# Side-chain replacements in a minibinder for citrate lyase ligase

The target is [citrate [pro-3S]-lyase] ligase from Enterobacteriaceae, possibly a single domain of it: MFGNNIFTQVKRSENKKMAAITQFLKENDLSVDTTVEVFITVTRDDRLIACGGIAGNIIKCVAICESVRGEGLALTLATELINLAYERHCTHLFIYTKTEYESLFKQCGFSTLTSVPGIMVLMENSTTRLKTLR

The starting design is a 74-residue minibinder: MKSIDKKVNPELYKKVAKILDEIIEEIGGGDDEESKRVIFHKVFQKFFDKHSDEAKNNSGALDYFIVLYRKLLQ

This is the structural model for those sequences.
Amino acid sequence: MFGNNIFTQVKRSENKKMAAITQFLKENDLSVDTTVEVFITVTRDDRLIACGGIAGNIIKCVAICESVRGEGLALTLATELINLAYERHCTHLFIYTKTEYESLFKQCGFSTLTSVPGIMVLMENSTTRLKTLR
Amino acid sequence: MKSIDKKVNPELYKKVAKILDEIIEEIGGGDDEESKRVIFHKVFQKFFDKHSDEAKNNSGALDYFIVLYRKLLQ
Repeated sequence: MFGNNIFTQVKRSENKKMAAITQFLKENDLSVDTTVEVFITVTRDDRLIACGGIAGNIIKCVAICESVRGEGLALTLATELINLAYERHCTHLFIYTKTEYESLFKQCGFSTLTSVPGIMVLMENSTTRLKTLR
Repeated sequence: MKSIDKKVNPELYKKVAKILDEIIEEIGGGDDEESKRVIFHKVFQKFFDKHSDEAKNNSGALDYFIVLYRKLLQ
């Protein structure tokens, strides 16, 4: 589906956009993590509908508006986050995200390492296995 | 904050190391990747079982767990 989804990279110095990200994460029971260096945001009709952040080799602060789930947007966002992390020369990646996003990142080749039950999952790509399979 | 990952938090490291020693004593250490993941999983669970609010807000502890895990894999 071709839509008006706009993907934007947002640095922490962009105060207006960061305020919107902060509010969006709060609505999803998350806070802006102080270690996140850059966010990818998705907007539709000038409204923030999804985001995720990168802190070194860790993907964090992933939130997707419930009304747009199931449209393939989530997988596109996840792929963009993973590609951005790879551009930063981080091949052994970790994902720390809400339990509801576990299946999404499993589709991206990540495996669950551990969890805070019912709250968060910590996932990794196996650098040895991923390197040999890719 | 970009430079924070170059420092070890001594108090956090001591707490995690103590838990790690306890887990290895209970289930034994193994050299294969699966044994190391089980050890890491148990250490992570034992640390965050009492600190679930910190799990959402304490990215510094997560960073130390990632360093620990990568050392275990080496």

The site combines strand residues of the target, notably I58, F94, Y96, L113 to V116, I119, L122 and E124, with a polar loop around D29 to D33. The binder meets it with helix 2, helix 3 and the loop between them. All structures and binding effects here come from a model, and none is an experimental finding. Each variant is compared with its parent, the best design up to that point.

## 1. M1→F and L62→F

Binder M1 has no lasting contact with the target, while L62, in helix 3, rests against target I58, Y96 and L122. Together, the replacements make the binder bind much worse in the prediction.

No reliable complex emerges. A rigid ring may be too bulky for position 62, although M1→F could contribute. The starting design remains the parent.

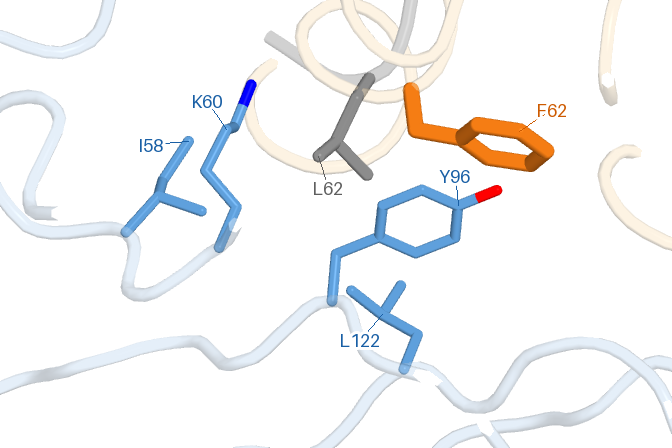
L62→F beside target I58, K60, Y96 and L122, with the old side chain gray, the new one orange and target residues blue. In every panel, a dashed line is a polar contact in that particular model; some don't hold up in repeat predictions, and the text doesn't count them.

## 2. F44→R and Y69→R

Binder F44, in helix 2, lies on target T114, V116 and L122. Binder Y69, in helix 3, packs against target F94, L113 and E124 and hydrogen-bonds to E124. Once both arginines are introduced, the design becomes a far weaker predicted binder.

The model cannot place it with confidence. Charged groups probably suit these largely nonpolar surfaces poorly, but either replacement could be responsible.

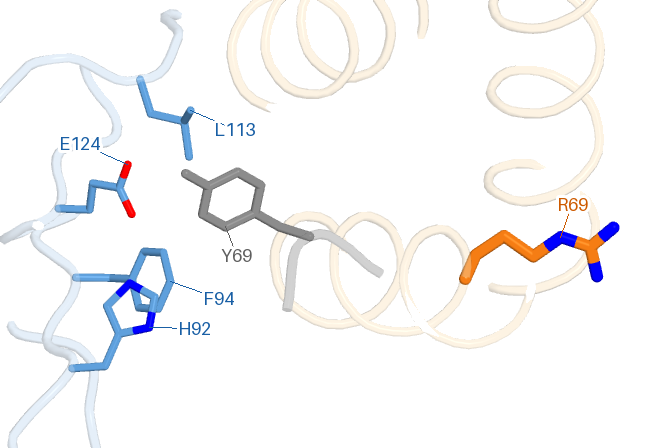
Y69→R laid onto the parent's pose, with target H92, F94, L113 and E124.

## 3. F40→L and N57→S

Binder F40, in helix 2, covers target L113 and L122, and binder N57, in the connecting loop, hydrogen-bonds to target S31. The predicted consequence for complex formation is a large loss.

The binding geometry becomes uncertain. Leucine may cover too little of the target, or serine may fall short of S31; this pair cannot tell us which.

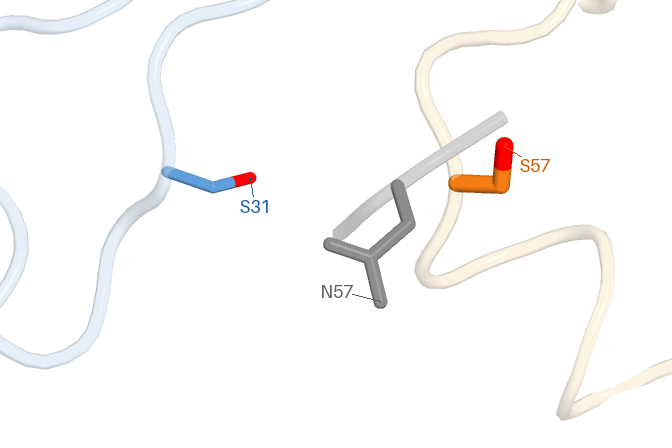
N57→S laid onto the parent's pose, with target S31.

## 4. R37→E

Binder R37, in helix 2, leans on target L113 and forms a salt bridge with target E124. Glutamate here makes the modelled binding much worse.

No dependable pose is found. The likely cause is charge reversal, which turns attraction to E124 into repulsion.

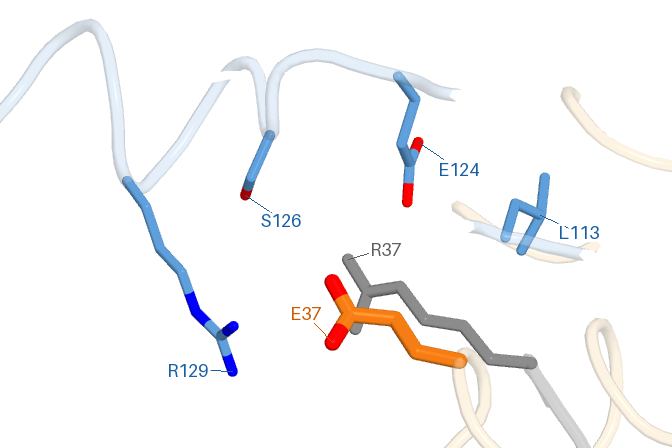
R37→E laid onto the parent's pose, with target L113, E124, S126 and R129.

## 5. Y13→E and N57→H

Binder Y13, in helix 1, makes no steady target contact, and binder N57 hydrogen-bonds to target S31. With both replacements, the design becomes a tighter predicted binder.

H57 packs against target D29 and bonds to S31 through its backbone, while binder F44 adds contact with target S115. E13 stays clear of the target. Neither replacement can be credited from this pair alone, and both pass into the new parent.

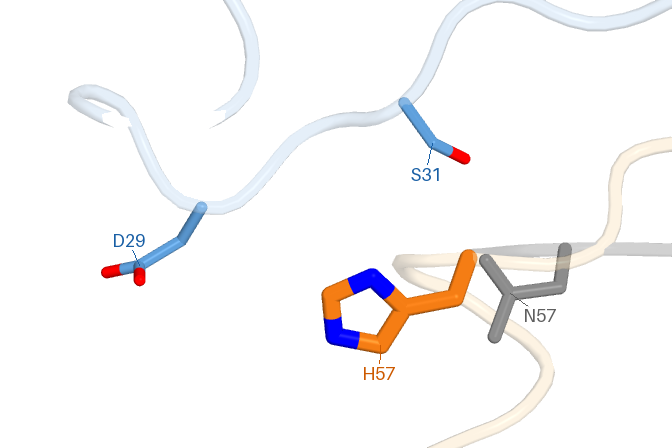
N57→H with target D29 and S31.

## 6. F44→V and L73→A

Binder F44 now lies along target T114, S115 and V116, while L73, near the end of helix 3, only grazes target H92. The computed effect on complex formation is a large loss.

The model gives no trustworthy arrangement. Valine probably cannot span the stretch that the ring covers, though L73→A may also cost something. The parent stays.

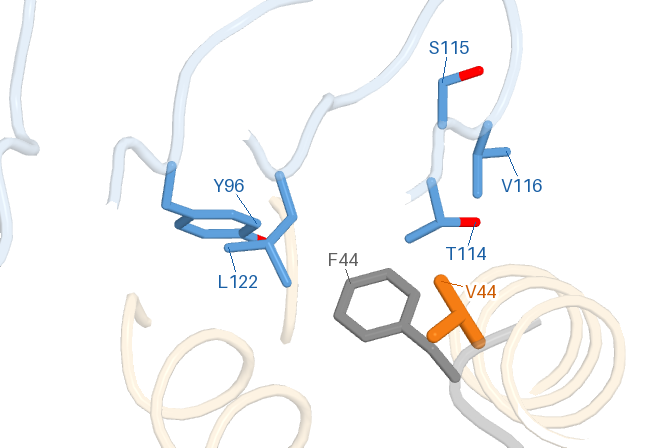
F44→V with target Y96, T114, S115, V116 and L122.

## 7. R70→E and L73→V

Binder R70, in helix 3, rests on target F94, and binder L73 brushes target H92. These replacements make the design bind worse in the model.

E70 still touches F94 and gains a hydrogen bond to target N57, but V73 has no steady contact. Binder R37 leaves target L113, and binder H41 stops packing on target T114. The new bond apparently does not compensate, and the two replacements' shares are unknown.

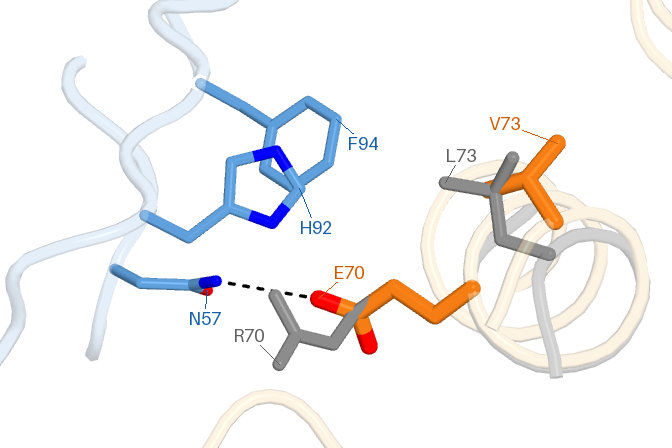
R70→E and L73→V with target N57, H92 and F94.

## 8. R70→Q

Here only binder R70, which lies against target F94, changes. With glutamine in place, the design becomes a weaker predicted binder.

Q70 also packs on F94, while binder A55 loses contact with target V116. Since glutamate and glutamine both reach the ring, touching it seems insufficient. Arginine's length or positive charge, which can interact favorably with an aromatic face, may be what matters.

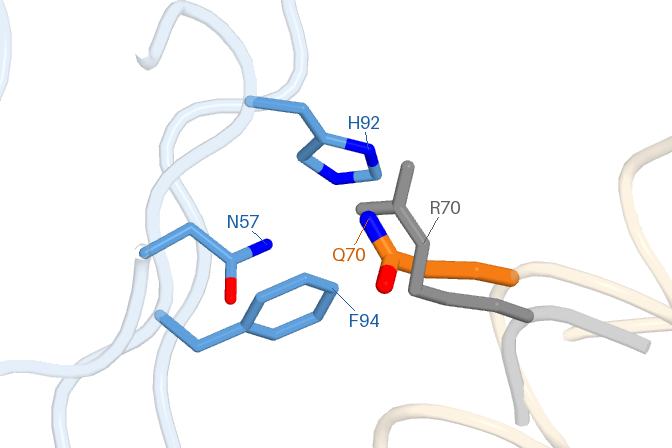
R70→Q with target N57, H92 and F94.

## 9. H57→N

This replacement restores the original residue where binder H57 touches target D29 and bonds through its backbone to target S31. The predicted consequence for complex formation is essentially no difference.

Binder N57 hardly reaches S31, and binder S59 loses its hydrogen bond to target D33. The variant is the starting design plus Y13→E, so the gain in variant 5 probably owes more to E13, for reasons the contacts do not explain. The parent keeps H57.

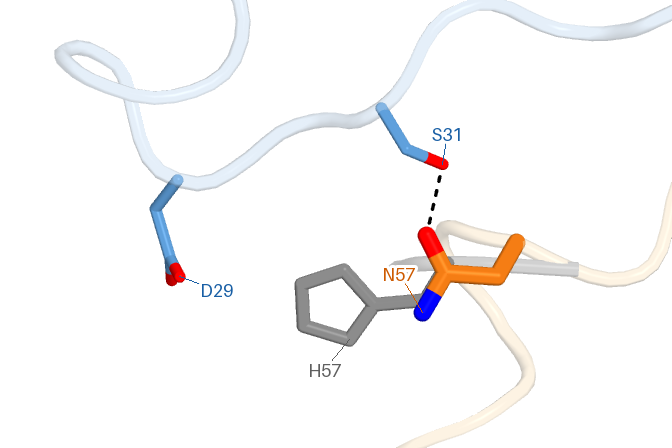
H57→N with target D29 and S31.

## 10. Q45→Y

Binder Q45, in helix 2, hydrogen-bonds to target T114 and the backbone of target S115. Tyrosine makes the predicted binding much worse.

Y45 gives up these bonds and packs on target P117. Binder F44 gains contact with target L122 and binder H57 with target L30 and S31, while binder R37 leaves target L113. The strand's exposed polar groups probably need an amide partner more than extra packing.

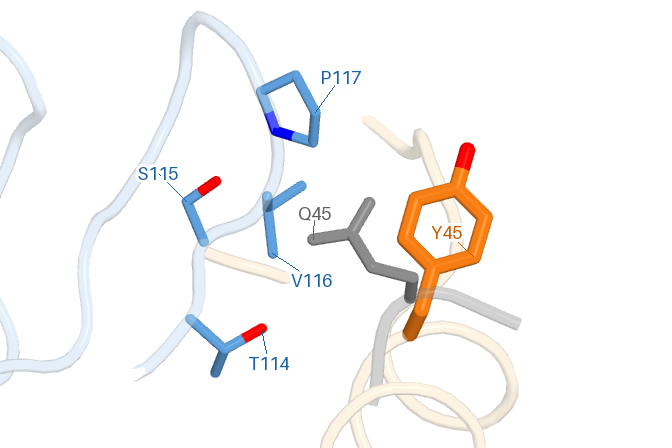
Q45→Y with target T114, S115, V116 and P117.

## 11. F44→L and Y69→F

Binder F44 covers target T114 to V116. Binder Y69 sits against target F94, L113 and E124, hydrogen-bonding to the last. Once both replacements are made, the design becomes a far weaker binder in the model.

No convincing complex forms. Both changes preserve hydrophobicity, but one removes a flat ring and the other the hydroxyl available to E124. Either could account for the result.

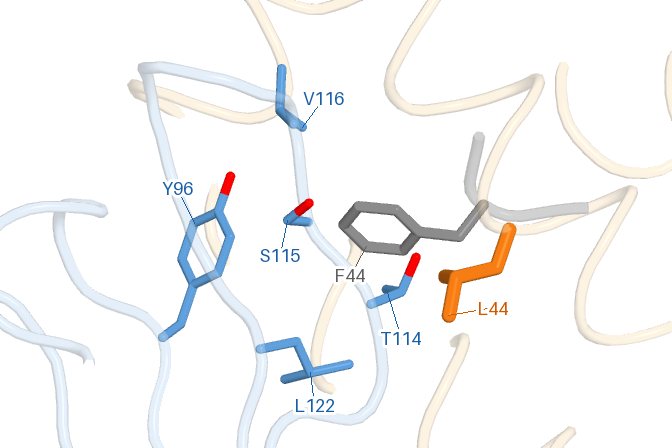
F44→L with target Y96, T114, S115, V116 and L122.

## 12. F40→M

Binder F40 packs against target L113 and L122. The computed consequence of methionine for complex formation is a large loss.

The pose is again uncertain, this time from a lone replacement. Together with the leucine of variant 3, this suggests that the site needs the breadth and rigidity of a ring.

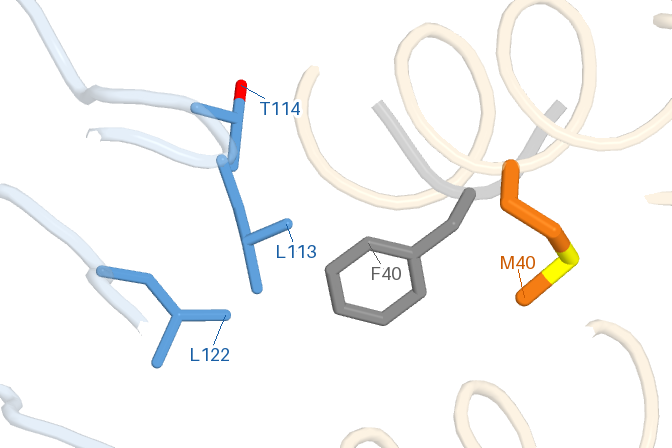
F40→M with target L113, T114 and L122.

## 13. L62→V

In the parent, binder L62 contacts target Y96 and L122. Valine makes the design bind much better in the prediction.

V62 keeps Y96 and releases L122. In the connecting loop, binder K56 and H57 now pack on target L30, and H57 gains a hydrogen bond to target S31, while binder R37 and F40 lose target L113. A smaller side chain may let the loop settle closer, which also fits the result with phenylalanine in variant 1. This variant becomes the parent.

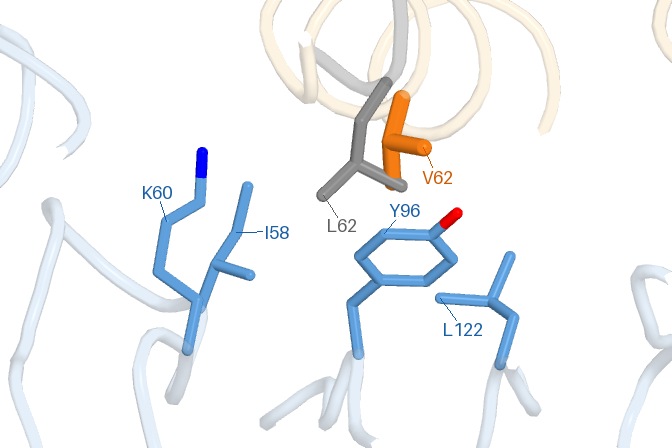
L62→V with target I58, K60, Y96 and L122.

## 14. S59→D and V62→L

Binder S59, early in helix 3, hydrogen-bonds to target D33 and, like binder V62, touches target Y96. With these replacements, the design becomes a far weaker predicted binder.

D59 holds no steady contact, and L62 regains target L122. Binder F40 recovers target L113 and binder Q45 its bond to target T114, but binder H41, K56 and H57 lose packing on target T114, L30 and D29, respectively. Undoing L62→V could explain the loss, and repulsion between D59 and D33 may add to it.

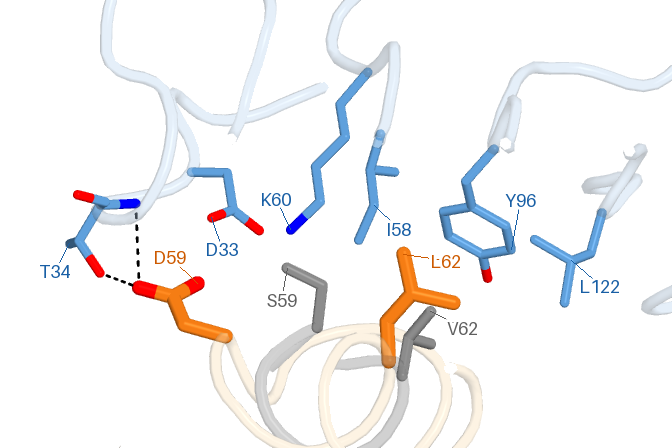
S59→D and V62→L, with the parent laid onto the variant's pose, near target D33, T34, I58, K60, Y96 and L122.

## 15. S3→N and I4→E

Binder S3 and I4 lie in the N-terminal loop, with no lasting target contact. The modelled effect on complex formation is a loss.

The new residues also stay off the target, and binder K56 loses target L30. The contacts offer no clear explanation, and the parent is unchanged.

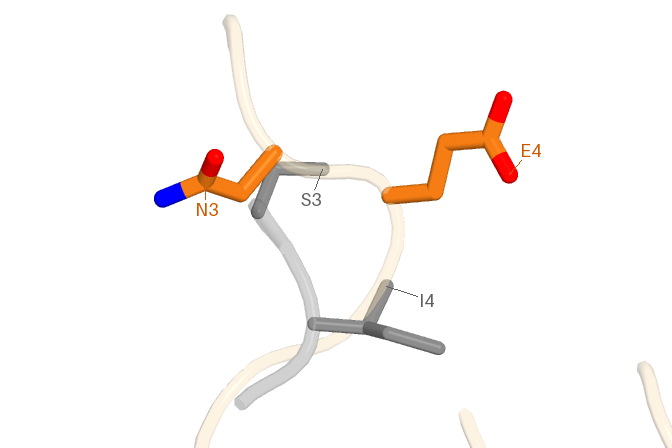
S3→N and I4→E, with no target residue near enough to draw.

## 16. I4→E and S52→L

Binder I4 is away from the interface, while S52, in the loop after helix 2, only skims target I119. The pair makes the design bind better in the prediction.

L52 packs against I119, E4 makes no steady contact, and binder H57 leaves target D29. Leucine meeting isoleucine is a plausible source of the gain, especially as E4 also appears in the weaker variant 15, but it is not tested alone. Both replacements are carried forward.

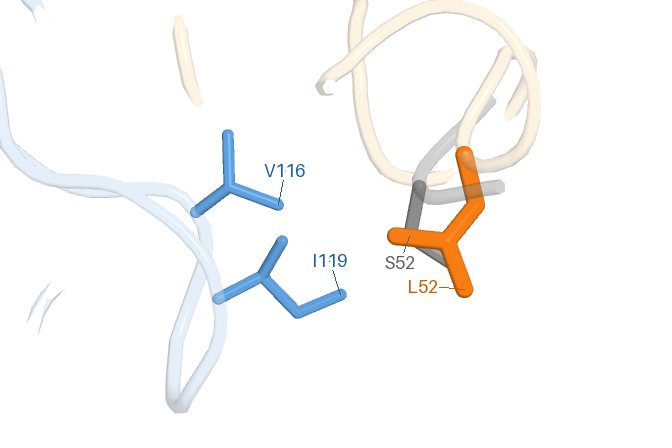
S52→L with target V116 and I119.

## 17. S3→N and V16→L

Neither binder S3 nor V16, in helix 1, contacts the target steadily. Once both are replaced, the design becomes a weaker predicted binder.

The new side chains remain off the interface. Binder R70 gains a hydrogen bond to the backbone of target H92, while binder I66 loses target L122. S3→N is shared with variant 15 and may be unfavorable, but it is never isolated and the contacts do not show why.

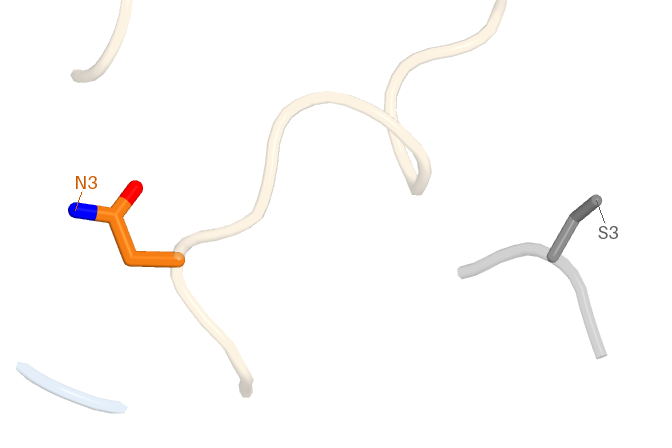
S3→N, with the parent laid onto the variant's pose and no target residue near enough to draw.

## The resulting design

The best design overall is variant 16: MKSEDKKVNPELEKKVAKILDEIIEEIGGGDDEESKRVIFHKVFQKFFDKHLDEAKHNSGAVDYFIVLYRKLLQ

It carries I4→E, Y13→E, S52→L, N57→H and L62→V. Its modelled interface is confident, and it is predicted to bind far better than the starting design.

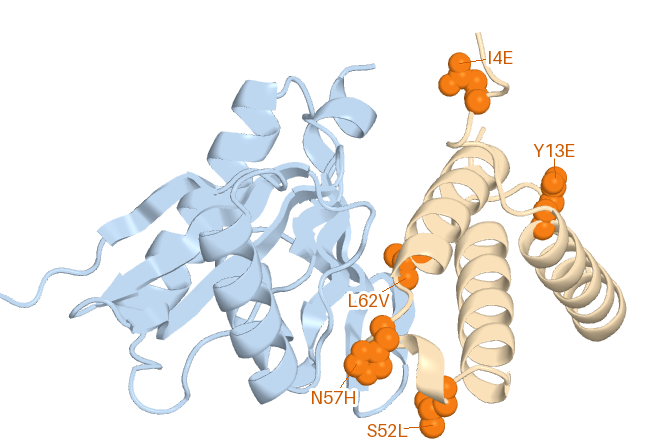
The final complex, with the target pale blue, the binder pale orange and side chains that differ from the start as orange spheres.

## What this target wants

The predictions favor an aromatic core with polar partners at its edges. Binder F40 covers target L113 and L122, F44 spans target T114 to V116 and L122, and Y69 meets target F94, L113 and E124. The evidence is firmest for F40, since F44 and Y69 change only in pairs. Binder F48 and I66 add nonpolar packing but are untested.

Around this core, the model prefers binder R37 opposite target E124, Q45 at the backbone of target S115, and R70 against target F94. Binder H41 bonds to target T114, A55 through its backbone to target Y96, and D63 pairs with target K60, though none of these is varied.

At binder position 62, the predictions favor compact valine against target Y96, which appears to let the loop reach target L30 and S31. A hydrophobic residue at 52 probably suits target I119, and position 57 accepts histidine or asparagine where the two are compared.

The predictions argue against a negative charge at binder position 37, loss of the core rings, tyrosine at 45, glutamine or glutamate at 70, and extra bulk at 62. Aspartate at 59, facing target D33, is also suspect.